# Fitting a nanobody to the acidic helix of a RelE/ParE toxin

A glutamate sits partway along a helix of our target, a type II toxin-antitoxin system RelE/ParE family toxin. Its negative charge lies beside a hydrophobic patch, and the starting nanobody reaches for both.

Target sequence: MAELNFHPSIYQEVQEAYSWYEQQAAGLGEVFIGELEAACESIRSLPETWPKFGKRTRRFLLTKFPYAVVYTPSTSTCHVVAVELNRFAVASKPGSFPRDQVD

Starting nanobody: EVQLVESGGGVVQPGGSLRLSCAASGFTFSNYLMSWVRQAPGKGPEWVSYINFLINLTRYADSVKGRFTISRDNSKNTLYLQMNSLRPEDTALYYCAKPVSASGITGFELSSQGTLVTVSS

This is the structural model for those sequences.
């Protein structure tokens, strides 16, 4: 089972998303964090299974939220480089714009 | 070989306080949601609290809310439970648990001996 190493900016991005969802409905941010941490467990368990996204990265799409976990796989350590809005679901987060970093 | 070792239990009077610790090894502690679970004599396990690993979000059972505080120190691989205003109904064997599922609420495996808390006058 691989270890996850998170880019430092991810903690702030996740905190901001959590706060936004809590403003929409009490408890919604908790559901978001739960699904995100379940995604992390899936990546640790099977790091080479999820769809390729870039040259060295893979992407795990959340089911209930328009977010993806982008990571570089390894047998011992996966580097999580982004937790970002999925551009196909951008309309579900008011005030957000599509990211321009689609490969 | 996941290992979880609880400590800090003891005998205390009603209204007293205790701080439980759980030393973790054999896994990357900072990558897991962690929980406290308790089991009173003759009863089934009861979930007490959890703390997540991304933003340290905490939740508590209604029976302990406002009295207990869960925390973690990833640099020491240690989970804590600060218990204040203890009541006789808090008497139980307390376990820390790594969840079976990422939700942590419905899937615990108890793999340790626990630490006994006795609240008696």
């Amino acid at each position: 089972m691989a270890e996850l190493n998170f880019h430092p900016s991810i903690y702030q991005e996740v905190q901001e998303a959590y706060s936004w969802y809590e403003q929409q409905a009490a408890g919604l941010g908790e559901v978001f964090i739960g699904e995100l941490e379940a995604a992390c467990e899936s990546i640790r368990s099977l790091p080479e299974t999820w769809p390729k996204f870039g040259k060295r990265t893979r992407r795990f799409l959340l089911t209930k939220f328009p977010y993806a976990v982008v990571y570089t796989p390894s047998t011992s350590t996966c580097h999580v480089v982004a937790v970002e809005l999925n551009r196909f679901a951008v309309a579900s987060k008011p005030g957000s714009f599509p990211r321009d970093q689609v490969d | 070989e996941v290992q979880l070792v609880e400590s800090g239990g003891g005998v205390v009077q009603p209204g007293g306080s205790l701080r439980l610790s759980c030393a973790a090894s054999g896994f990357t502690f900072s990558n897991y949601l962690m929980s406290w679970v308790r089991q009173a004599p003759g009863k089934g396990p009861e979930w007490v609290s959890y703390i997540n690993f991304l933003i340290n979000l905490t939740r508590y059972a209604d029976s302990v809310k406002g009295r207990f505080t869960i925390s973690r120190d990833n640099s020491k691989n240690t989970l804590y439970l600060q218990m204040n205003s203890l009541r006789p109904e808090d008497t139980a064997l307390y376990y820390c648990a790594k969840p079976v599922s990422a939700s942590g609420i419905t899937g615990f495996e108890l793999s340790s001996q626990g630490t006994l808390v006795t609240v008696s006058s």

All structures and binding effects here are model predictions, so experiments could tell a different story. Numbering is sequential along each chain, with no antibody scheme.

That glutamate is target E37, which hydrogen-bonds to binder N52 and the backbone of binder F53 and L54. Those hydrophobic side chains rest against target F6. Elsewhere, binder Y50 and R59 meet target E30, while binder N31 and Y32 lie against target R44. Each mutant is built from and compared with the current lead, the best design so far.

## 1. L33V + N52P

Problem: What happens with a smaller residue 33 and proline at 52?

Solution: L33V + N52P is predicted to leave binding about the same, so the starting design stays. Binder residue 33 only grazes target E37 either way. Proline gives up the hydrogen bond to E37, and binder I55 leaves target V14. The contacts do not explain why these losses are tolerated.

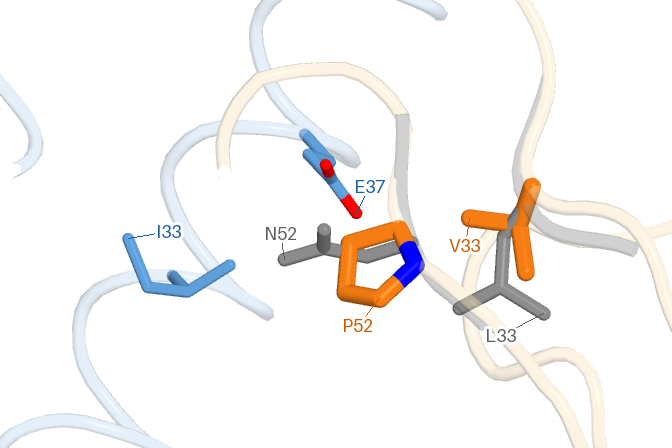
N52P and L33V near target I33 and E37, with old side chains gray, new ones orange and target residues blue. Dashes in these pictures mark polar contacts in a single prediction; the text follows the consensus of the predictions, so the two can differ.

## 2. N31Y + L33N

Problem: How do an aromatic residue 31 and a polar residue 33 fare?

Solution: N31Y + L33N is expected to hurt badly, and the binder cannot be placed reliably. Binder N31 had hydrogen-bonded to the backbone of target L4. A ring may crowd that spot, but either substitution could be responsible.

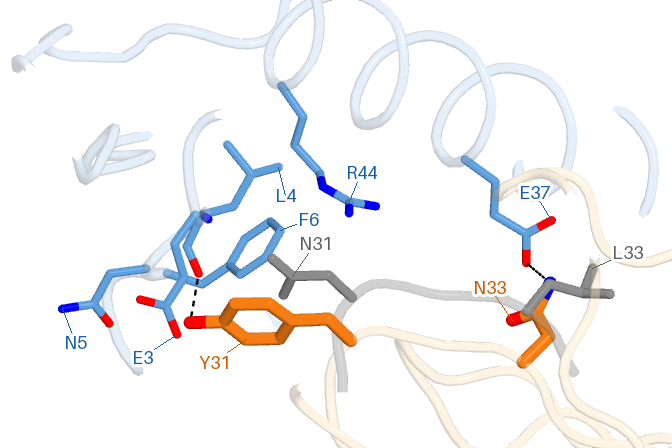
N31Y and L33N with target E3, L4, E37 and R44.

## 3. N52R

Problem: What does a positive charge do beside target E37?

Solution: N52R is predicted to improve binding greatly and becomes the current lead. Asparagine's hydrogen bond gives way to a salt bridge with E37, and the longer side chain lies against target I33. Charge pairing and added packing probably outweigh the lost backbone hydrogen bond from binder A102 to target E41.

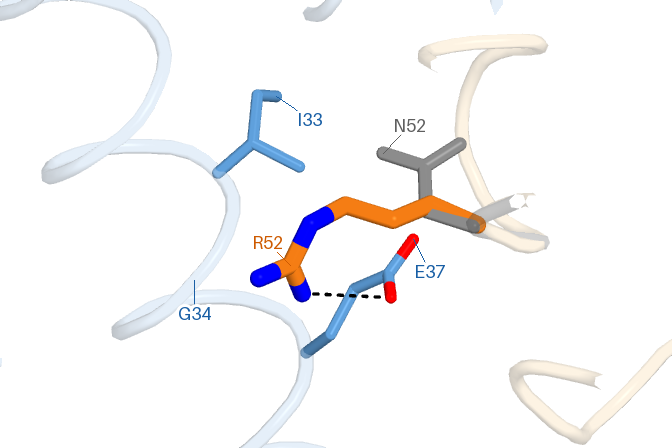
N52R with target I33, G34 and E37.

## 4. Y32N + R52I

Problem: What if residue 32 loses its ring and 52 turns hydrophobic?

Solution: Y32N + R52I is predicted to impair binding severely, with no dependable bound structure. Isoleucine cannot form the salt bridge to target E37, and asparagine offers target R44 less surface than tyrosine. Both may contribute.

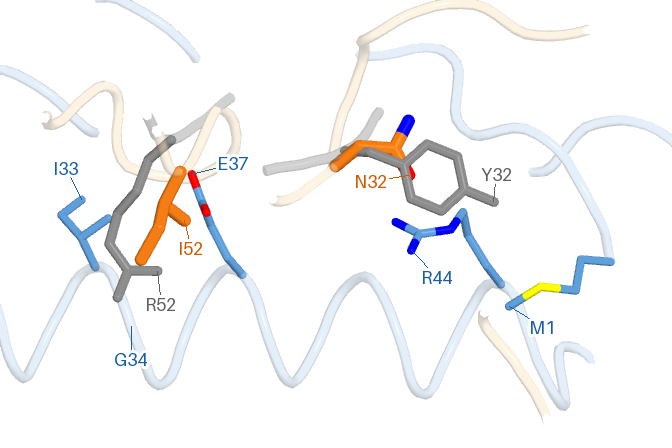
R52I and Y32N laid onto the earlier design's pose, near target I33, E37 and R44.

## 5. F53Y + R59H

Problem: How does the interface take tyrosine at 53 and histidine at 59?

Solution: F53Y + R59H is expected to hurt. Tyrosine keeps target F6 and E37 but loses C40, while histidine makes a hydrogen bond to target E30 in place of a salt bridge. Either poorer packing or weaker charge pairing could explain the result.

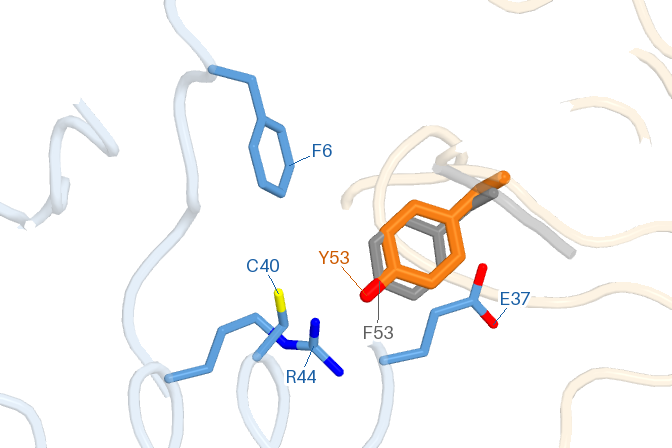
F53Y with target F6, E37, C40 and R44.

## 6. R52H + F53W

Problem: What about histidine and tryptophan side by side?

Solution: R52H + F53W is predicted to impair binding sharply, and its placement is uncertain. Mostly neutral histidine is probably a poor partner for target E37, and tryptophan may not fit where phenylalanine met target F6 and C40.

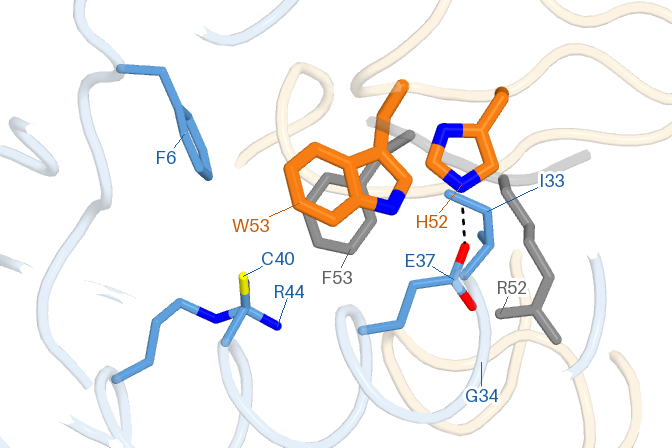
F53W and R52H with target F6, I33, E37 and C40.

## 7. S103R + G104D

Problem: What do charges do at binder positions without lasting target contact?

Solution: S103R + G104D is expected to help, and both substitutions carry forward. Binder R103 forms a salt bridge with target E35 and rests on A38, while binder A102 regains its hydrogen bond to target E41. Binder D104 finds no steady partner, though an effect on loop shape cannot be excluded.

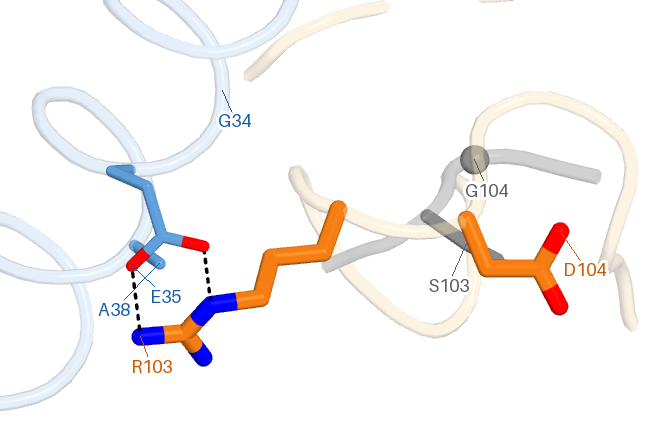
S103R and G104D with target G34, E35 and A38.

## 8. R52H

Problem: How does histidine at 52 behave on its own?

Solution: R52H is predicted to impair binding greatly, leaving no trustworthy complex. This mutant isolates position 52. Histidine is shorter than arginine and usually uncharged, so it probably cannot reproduce the packing on target I33 and the salt bridge to E37.

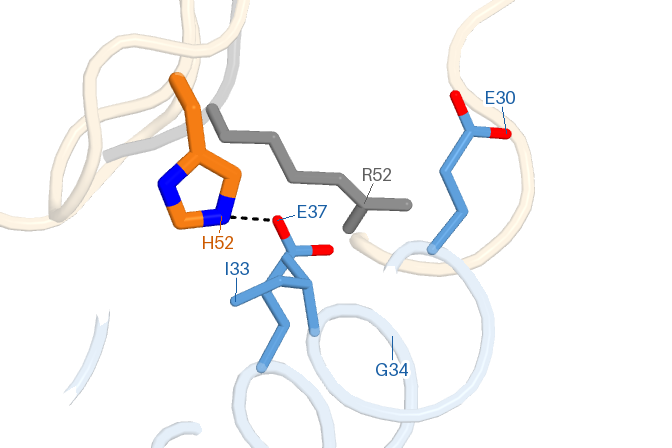
R52H with target E30, I33, G34 and E37.

## 9. N31V

Problem: What happens when residue 31 becomes branched and nonpolar?

Solution: N31V is expected to hurt considerably. Valine still touches target R44, but its side chain cannot hydrogen-bond to the backbone of target L4. Binder T28 also leaves target E3, and binder F53 leaves target F6, suggesting that this whole edge loosens.

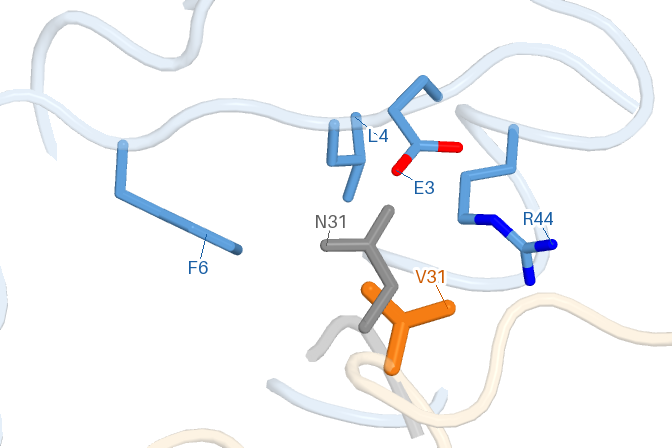
N31V with target E3, L4, F6 and R44.

## 10. Y50R + V100P

Problem: What follows from arginine at 50 and proline at 100?

Solution: Y50R + V100P is predicted to improve binding and joins the current lead. At target E30, tyrosine's hydrogen bond becomes a salt bridge, and binder R52 now pairs with E30 too. Like the valine before it, binder P100 has no lasting target contact. It may stiffen its loop, so the credit belongs to the pair.

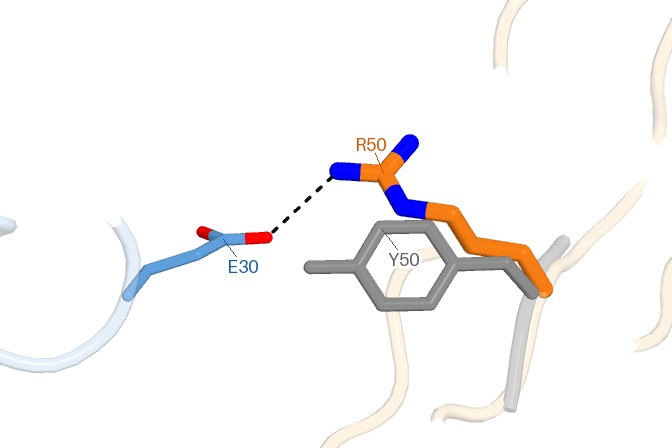
Y50R with target E30.

## 11. R59K + S101Y

Problem: How do lysine at 59 and tyrosine at 101 compare?

Solution: R59K + S101Y is expected to hurt badly. Lysine keeps the charge but loses target E30, perhaps lacking arginine's reach. Binder Y101 finds no stable partner, and neighbouring A102 loses its packing on target A38 and hydrogen bond to target E41. Either site could be at fault.

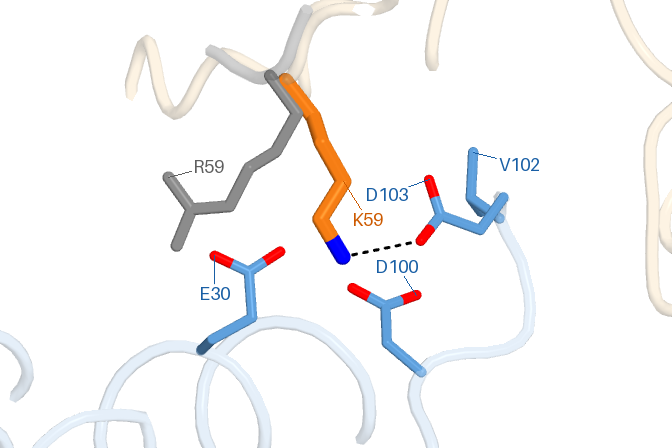
R59K with target E30, D100, V102 and D103.

## 12. L54E + A102V

Problem: What if residue 54 turns acidic and 102 grows?

Solution: L54E + A102V is predicted to impair binding severely, and no reliable arrangement emerges. Leucine had nestled against target F6, L36 and E37, where glutamate would probably bury a charge beside another acid. Valine might also crowd target A38 and E41.

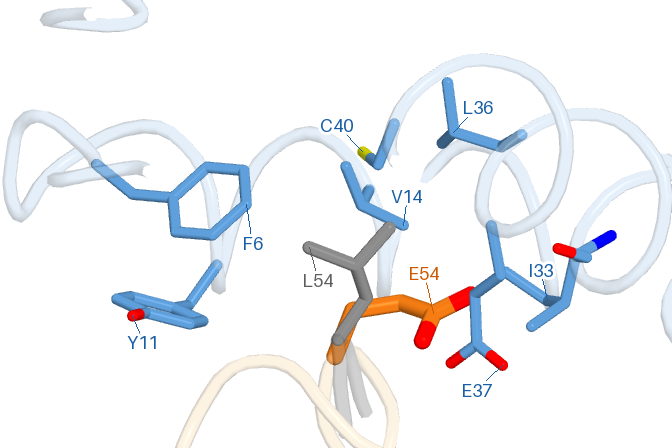
L54E laid onto the earlier design's pose, near target F6, L36 and E37.

## 13. L54I + R103G

Problem: What comes of isoleucine at 54 with glycine at 103?

Solution: L54I + R103G is expected to hurt. Isoleucine adds contact with target V14 but loses the backbone hydrogen bond to target E37. Glycine removes the salt bridge to target E35 and the packing on A38. Both losses plausibly matter.

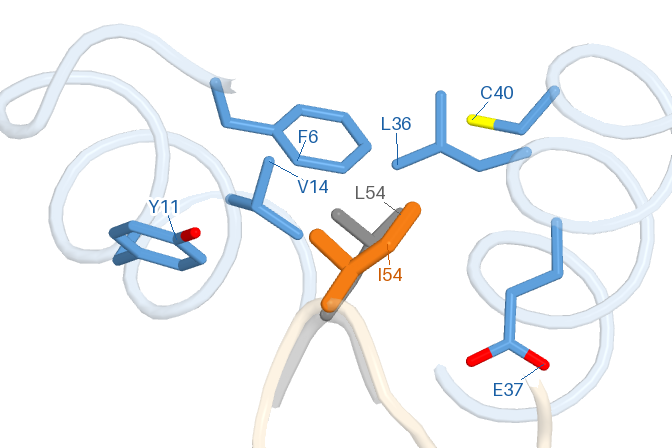
L54I with target F6, V14, L36 and E37.

## 14. L54V

Problem: How does a smaller hydrophobic residue fare at 54?

Solution: L54V is predicted to impair binding. Valine touches target F6, V14 and L36 but loses E37, including the backbone hydrogen bond. Valine and isoleucine both branch next to the backbone, which may shift it from the position leucine allows.

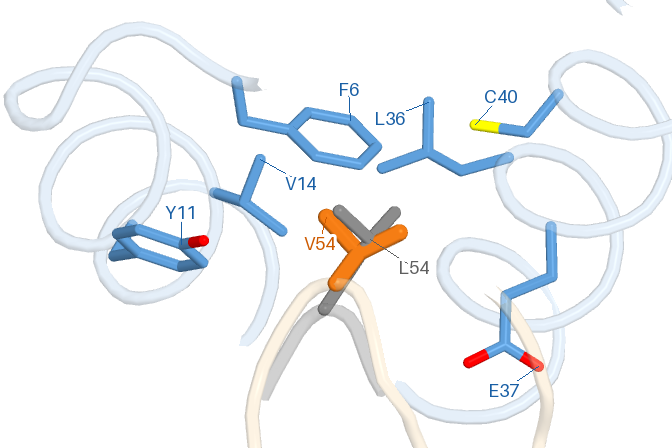
L54V with target F6, V14, L36 and E37.

## 15. N31Y + Y32W

Problem: What does extra aromatic bulk do at 31 and 32?

Solution: N31Y + Y32W is expected to hurt greatly. Binder Y31 keeps the hydrogen bond to target L4, but tryptophan only brushes target R44, with which binder Y32 hydrogen-bonds in the current lead. Binder T28 and F53 lose target E3 and F6 respectively, so the bulk may displace its neighbours.

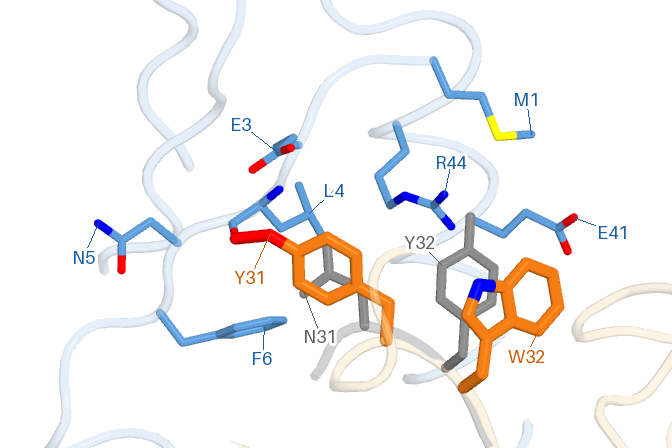
N31Y and Y32W with target E3, L4, F6, E41 and R44.

## 16. I105P

Problem: What does proline do at binder position 105?

Solution: With I105P, predicted binding is essentially unchanged, and the current lead stays. Isoleucine has no persistent target contact and proline merely skims target E30. Some contacts shift elsewhere, but the position appears peripheral.

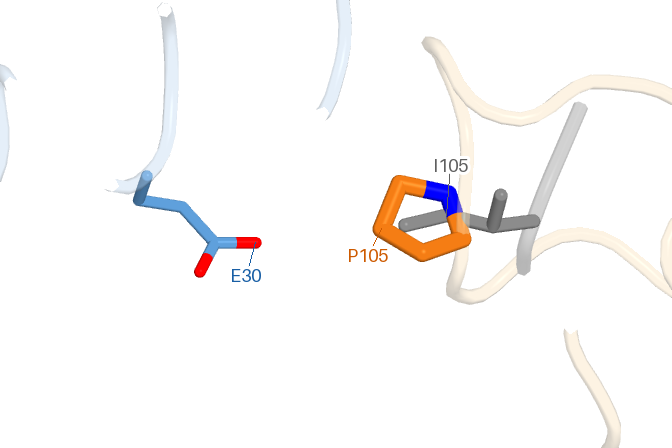
I105P with target E30.

## 17. N31Q

Problem: What if the amide at 31 sits one carbon farther out?

Solution: N31Q is predicted to impair binding. Glutamine retains the hydrogen bond to target L4, yet binder T28 and Y32 lose theirs to target E3 and R44, and binder F53 leaves target F6. Length seems to matter alongside chemistry.

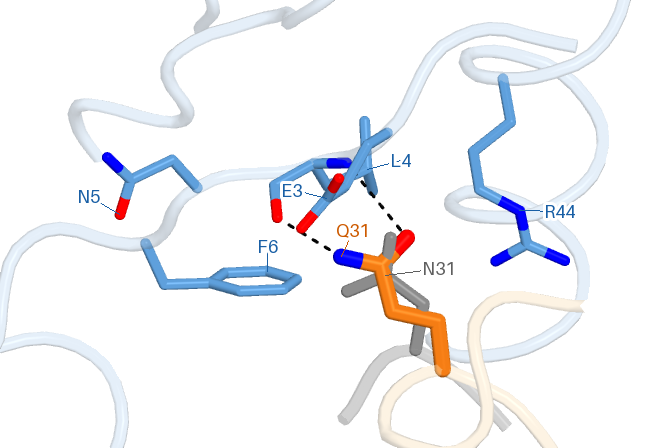
N31Q with target E3, L4, F6 and R44.

## 18. N31G

Problem: What happens with no side chain at 31?

Solution: N31G is expected to hurt. Glycine makes a backbone hydrogen bond to target R44 but gives up both packing and hydrogen bonding at target L4. The penalty is milder than valine's, possibly because glycine adds no awkward bulk.

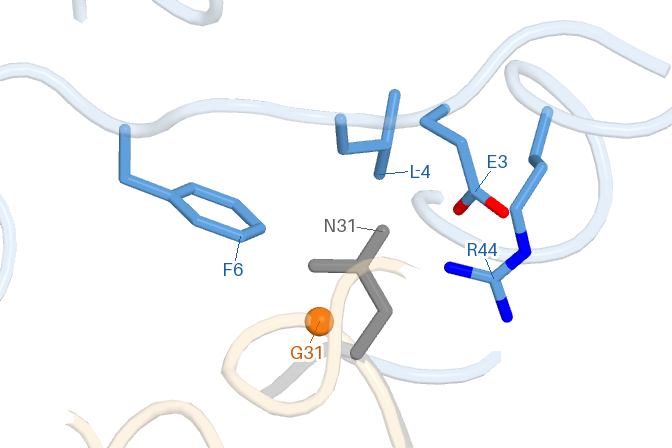
N31G with target E3, L4, F6 and R44.

## 19. S101E

Problem: How does a negative charge fare at binder position 101?

Solution: S101E is predicted to impair binding sharply. Where serine only grazed target E41, glutamate gains a salt bridge to target R44 and touches M1. However, binder A102 loses target A38 and E41. The new pairing may pull the loop off the helix, or nearby target acids may repel the charge.

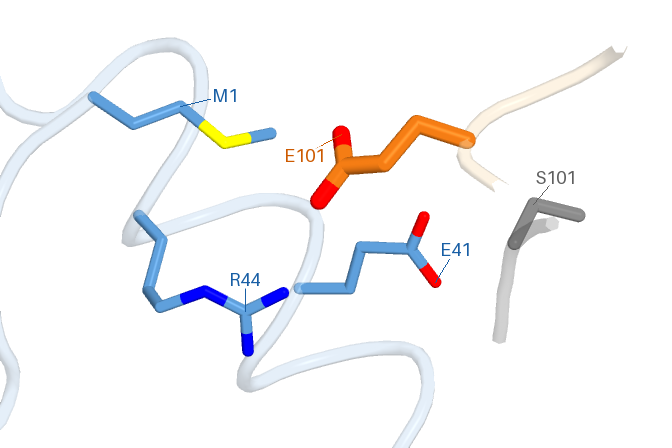
S101E with the old binder laid onto the new pose, near target M1, E41 and R44.

## What this target wants from a binder

The best design overall is mutant 10, carrying Y50R + N52R + V100P + S103R + G104D. Together these substitutions are predicted to improve binding greatly over the start, with a confidently modelled interface.

Final nanobody: EVQLVESGGGVVQPGGSLRLSCAASGFTFSNYLMSWVRQAPGKGPEWVSRIRFLINLTRYADSVKGRFTISRDNSKNTLYLQMNSLRPEDTALYYCAKPPSARDITGFELSSQGTLVTVSS

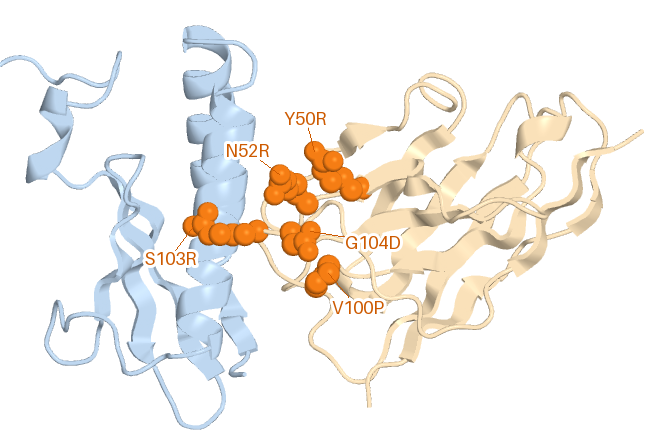
The final complex, with the target pale blue, the binder pale orange and side chains that differ from the start as orange spheres.

The predictions favor arginines facing the acidic helix: binder R52 at target E37 and E30, binder R50 and R59 at target E30, and binder R103 at target E35. The evidence is clearest for R52, since the others change only alongside another substitution.

At the hydrophobic patch around target F6, they favor binder F53 and L54, whose shapes allow both packing and backbone hydrogen bonding to target E37. Binder I55 and L57 cover target Y18 but remain untested. At the edges, the preferred residues are binder N31 against the backbone of target L4, binder Y32 against target R44, and a small binder A102 close to target A38 and E41.

The predictions argue against histidine at binder position 52, valine at 54, glutamate at 101, and making 31 longer, nonpolar or bare. Paired substitutions also cast doubt on an acid at 54, larger rings at 32 and 53, and shorter replacements for R59. Above all, they favor adding complementary charge while keeping the existing packing and backbone hydrogen bonds at target L4 and E37.